# Substitution by substitution: a minibinder against an IclR-type protein

The starting design is a 66-residue helical minibinder, and the model cannot place it on its target with any confidence. That target is an HTH iclR-type domain-containing protein from Caulobacter, possibly just one domain of it.

Target sequence: MSAEEILLSDNSQVEVAARLGGEFFIRGVEIVARAHGNDLLKGIIFTAIAVANSEAVPVLASERERRPVSVMSIAGSIGIPYETTRRYVNLLVDEGLCTRMGRRGVVITEAALMRPAMLAAGLETYTSFNRLVAALRRAQYAGLSST

Starting design: MKKLTEKELLYKQMYRIGRAILKKFKNFKKNGGRFNPEPMARVVEELISAFEKDREEFLKELEEKR

Every structure here is computed, and each shift in binding is a prediction that no measurement has confirmed. Each variant is built on the current lead, the best design so far, and compared with it. Substitutions are always in the binder.

## L10→Y

What does a tyrosine do at position 10 in the first helix?

Prediction: It is expected to help greatly. The binder now has a defined pose, with Y10 resting against target G122 and Y126. Glycine leaves room on a helix surface, and a broad ring plausibly covers that space while meeting the neighboring aromatic. This variant becomes the current lead.

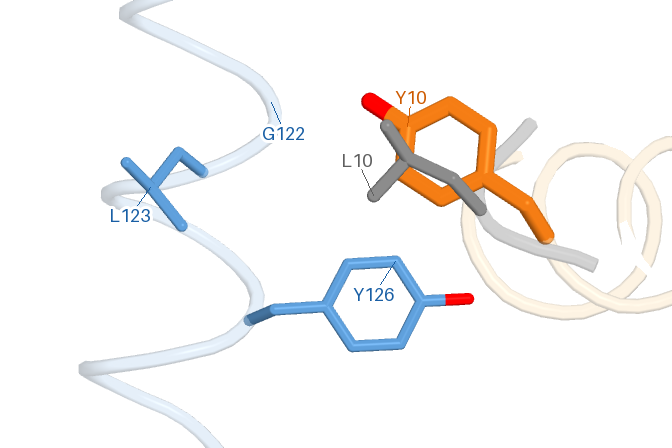
L10→Y beside target G122, L123 and Y126, with the old side chain gray, the new one orange and target residues blue. The close-ups each come from a single predicted structure, whose polar contacts are dashed; the description keeps to bonds found in a majority of the models.

## Y11→F/M40→I

How does the lead take one hydrophobic substitution in each helix?

Prediction: The pair is expected to hurt badly. In the lead, Y11 touches target L60, and M40 lies across target A18, G21 and F25. The variant has no reliable pose. Branched isoleucine may fit that shallow surface less well than flexible methionine, but the missing tyrosine hydroxyl could also matter. Neither substitution is kept.

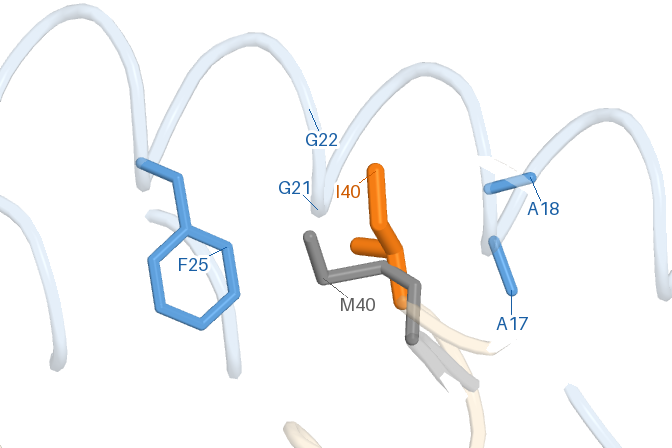
M40→I near target A17, A18, G21, G22 and F25.

## K24→M

What happens when methionine replaces this first-helix lysine?

Prediction: This should help a great deal. Both side chains meet target F25, but methionine does so without bringing a charge to the ring, a likely reason for the gain. Elsewhere, the binder's own F25 trades target L40 for I78, while binder F35 loses target I26 and binder E45 loses its hydrogen bond to target Y141. M24 joins the lead.

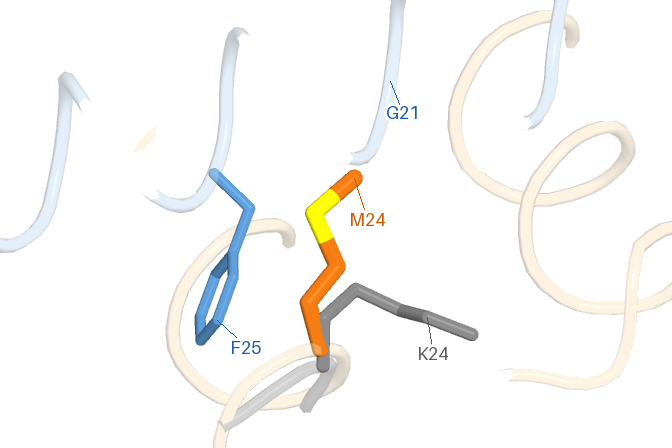
K24→M with target G21 and F25.

## E38→L/F51→V

What comes of changing both ends of the second helix?

Prediction: Together they are expected to help. L38 only grazes target V14, as the glutamate did. The smaller V51 keeps target F129 but gives up Y126. Binder Y15 gains a hydrogen bond to target E55, while binder R19 loses its salt bridge there. These mixed shifts do not explain the gain or assign it to one substitution. Both carry forward.

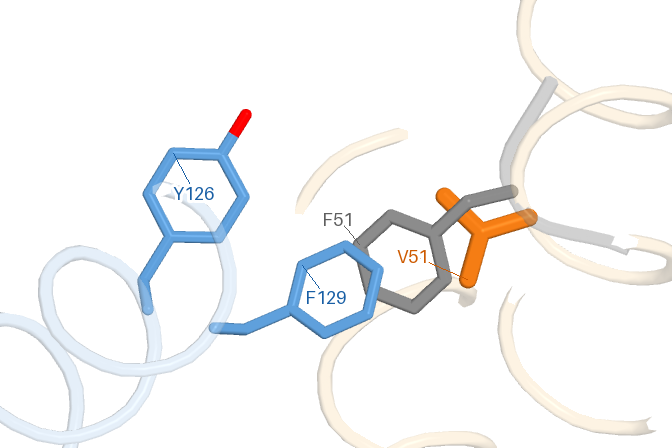
F51→V next to target Y126 and F129.

## K26→R

Does it matter which positive residue occupies this first-helix position?

Prediction: Little change is expected. K26 hydrogen-bonds to the backbone of target G76 and leans on S77 and I78, whereas arginine retains only I78. That hydrogen bond appears dispensable, and the lead keeps its lysine.

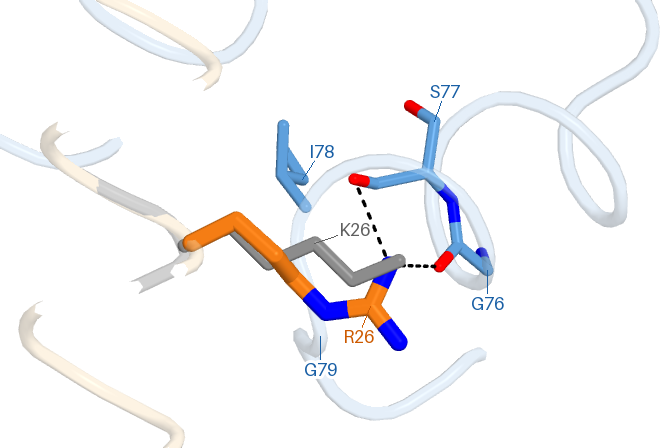
K26→R alongside target G76, S77, I78 and G79.

## K7→M

How does methionine fare near the start of the first helix?

Prediction: It should neither help nor hurt. Either residue touches L60 in a target loop, and binder Q13 picks up a hydrogen bond to target Y126. Lysine's hydrocarbon stem may already supply what the leucine needs. K7 stays.

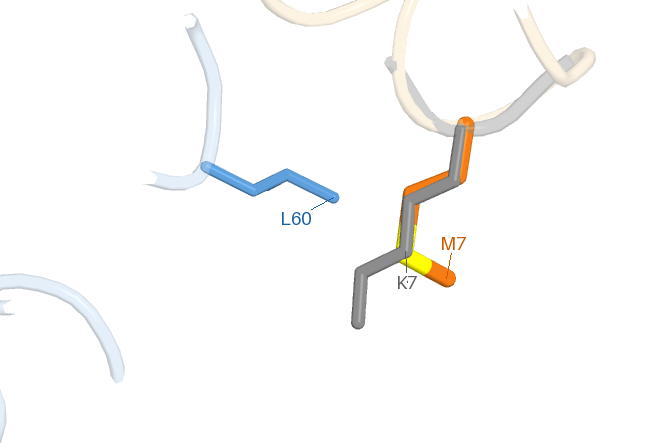
K7→M beside target L60.

## F28→Y/P37→A

What follows from a hydroxyl in the first helix and an alanine in the second?

Prediction: Binding is expected to stay about level. Y28 meets target F25 just as phenylalanine did. P37 brushes target V14, E15 and A18, and alanine brushes only V14 and A18. The aromatic pairing survives and the other site is marginal, which may explain the tie. The lead is unchanged.

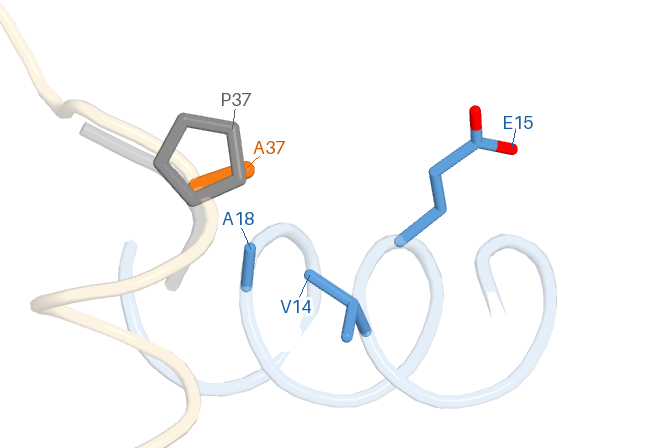
P37→A near target V14, E15 and A18.

## E8→M

What if this first-helix glutamate becomes hydrophobic?

Prediction: No real effect is expected. Both versions lie against target V59 and L60, and binder Y10 slips away from target L123. As at position 7, extra hydrophobicity seems to earn nothing beside this loop, so E8 remains.

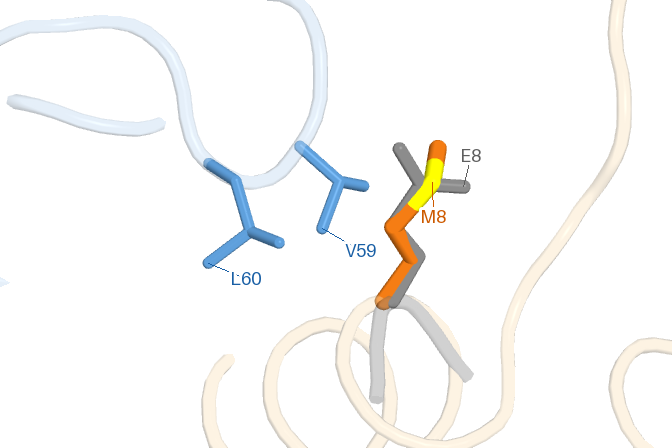
E8→M with target V59 and L60.

## F25→N/L47→K

How does the interface respond to a polar residue in each helix?

Prediction: Expect this to hurt severely. In the lead, binder F25 nestles among target F25, I44, I78 and I80, and L47 contacts target F24 and F129. The variant can no longer be placed confidently. Burying an amide or a charge in such oily surroundings is probably costly, though either substitution could be responsible. Both are dropped.

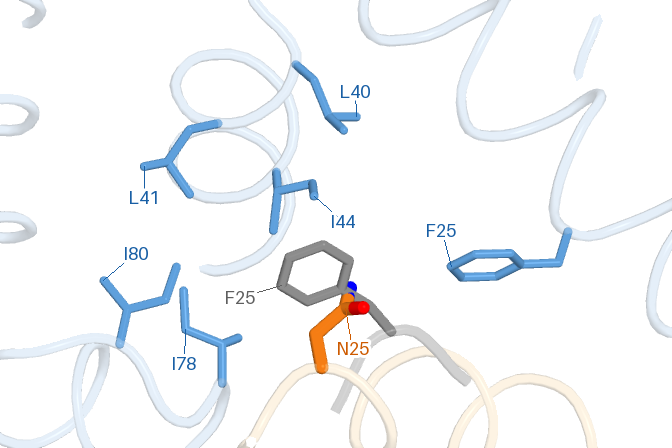
F25→N amid target F25, L40, L41, I44, I78 and I80.

## F25→W

What does a larger ring do at the same position?

Prediction: The outcome is expected to be roughly even. Tryptophan keeps phenylalanine's partners, adds target L40 and L41, and hydrogen-bonds to the backbone of target I78. The pocket seems to have room, but the added contacts bring no predicted benefit. The lead retains phenylalanine.

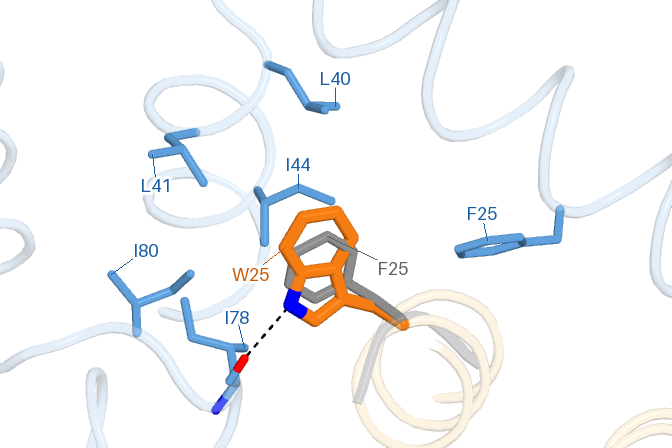
F25→W among target F25, L40, L41, I44, I78 and I80.

## Y15→F/L47→I

What about removing a first-helix hydroxyl and rebranching a second-helix leucine?

Prediction: The pair should make little difference. Y15 touches target V51, S54 and E55 and hydrogen-bonds to E55; F15 sits against A50 and S54 without that bond. I47 holds target F129 but lets go of F24. Staying hydrophobic may be enough at both sites. Neither substitution is adopted.

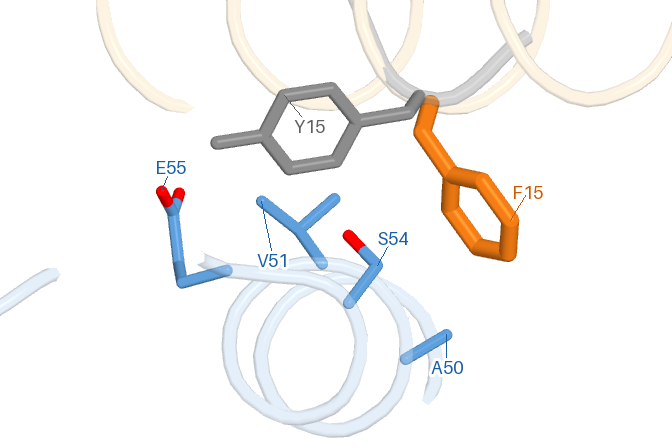
Y15→F by target A50, V51, S54 and E55.

## P37→E

How does a negative charge fare at the start of the second helix?

Prediction: It is expected to be neutral. Glutamate settles against target A18, replacing proline's faint touches on V14, E15 and A18. Along with the alanine variant, this suggests a tolerant edge position. P37 stays.

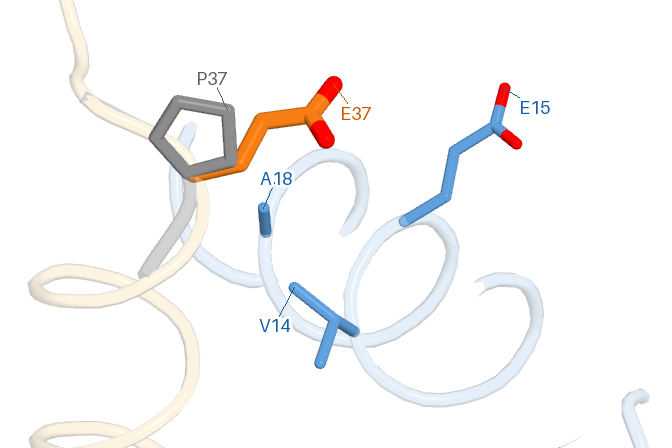
P37→E near target V14, E15 and A18.

## Y15→F/L22→V

What happens when two first-helix side chains are trimmed?

Prediction: No clear shift is expected. F15 keeps tyrosine's neighbors but not its hydrogen bond, and binder R19 regains a salt bridge to target E55. V22 still reaches target T47 and A48 but loses V51 and I78. The salt bridge might offset those losses. The lead stands.

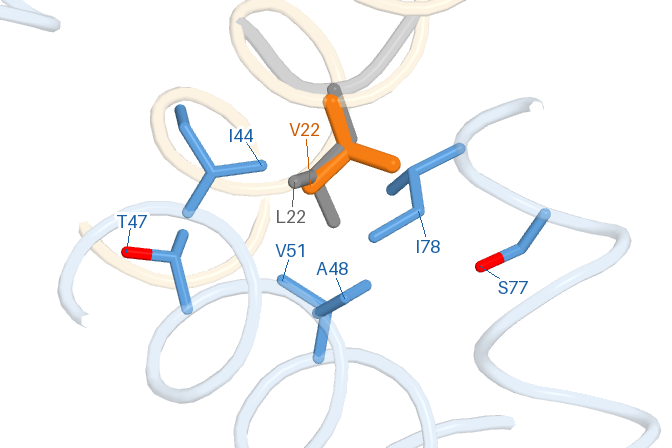
L22→V with target I44, T47, A48, V51, S77 and I78.

## F35→I/E52→L

What do aliphatic residues do in the connecting loop and late in the second helix?

Prediction: The combination is expected to help. F35 touches target G22 and F25, while isoleucine meets only G22, and binder M40 gains contact with target F25. E52 has no stable partner, but leucine reaches target L144. That new hydrophobic contact is a plausible contributor, although neither substitution is tested alone. Both enter the lead.

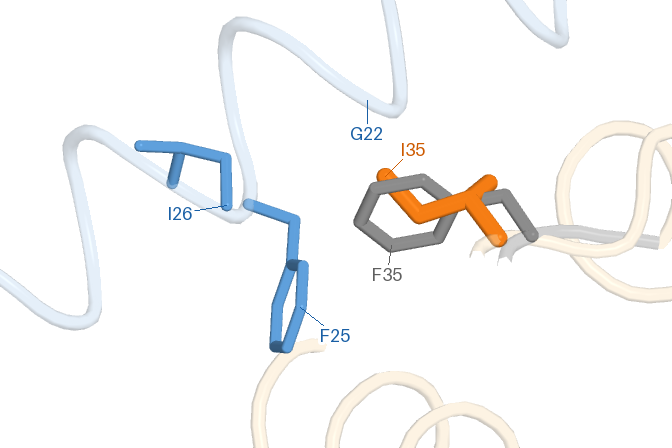
F35→I beside target G22, F25 and I26.

## M14→L

How does leucine compare with methionine at this first-helix site?

Prediction: The two should perform about equally. Each lies against target G122, T125 and Y126, so a similarly sized hydrophobe appears to do the same job. Small contact gains and losses elsewhere accompany the swap. M14 is retained.

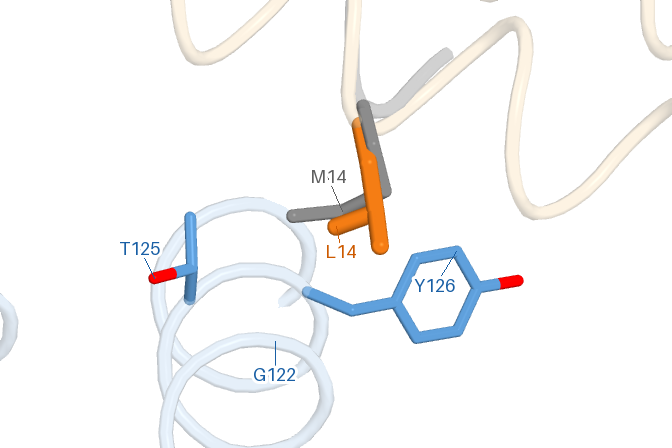
M14→L against target G122, T125 and Y126.

## F25→Y

What does a hydroxyl do on the ring at binder position 25?

Prediction: It is expected to leave binding much as it is. Tyrosine keeps target F25, I44 and I78 but loses L40 and I80. As with tryptophan, an aromatic ring seems sufficient here. Phenylalanine stays.

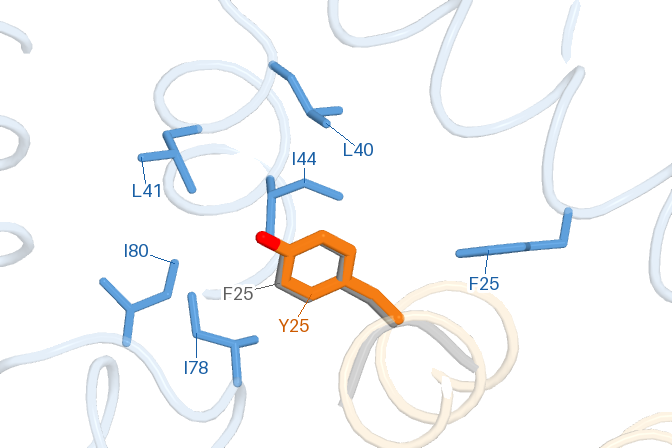
F25→Y within reach of target F25, L40, L41, I44, I78 and I80.

## The final design

The best design overall carries L10→Y/K24→M/F35→I/E38→L/F51→V/E52→L. It has a confidently modelled interface and is predicted to bind far better than the start.

Final design: MKKLTEKELYYKQMYRIGRAILKMFKNFKKNGGRINPLPMARVVEELISAVLKDREEFLKELEEKR

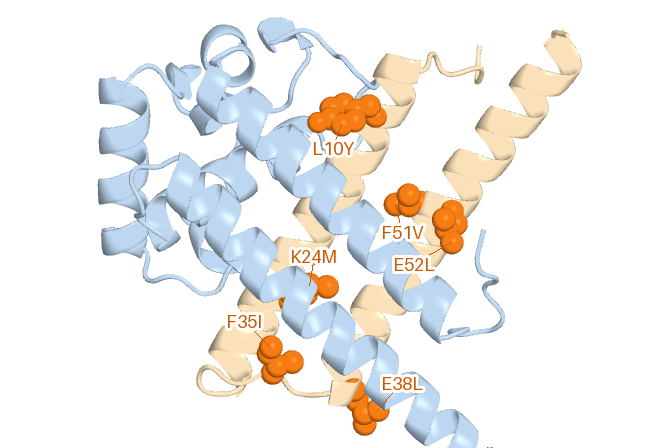
The whole final complex, with the target pale blue, the binder pale orange and side chains that differ from the start as orange spheres.

## What this target wants from a binder

The predictions favor a mostly hydrophobic face spread over both binder helices. The clearest preferences are tyrosine over leucine at position 10, beside target G122 and Y126, and methionine over lysine at position 24, against target F24 and F25. At binder position 25, phenylalanine, tryptophan and tyrosine all suit the pocket around target I44 and I78.

Hydrophobic binder residues at 14 cover target T125 and Y126, and those at 47, 48 and 51 gather around target F129. M40 spans the target helix from A18 to F25, and L52 extends the interface to target L144. I35, L38, V51 and L52 are favored only as the pairs in which they arrive.

Binder positions 7, 8 and 37 look tolerant, and the hydrogen bonds from Y15 and K26 appear optional. The predictions argue against making positions 25 and 47 polar together, and against Y11→F/M40→I, a reminder that even conservative-looking substitutions can cost a design its modelled pose.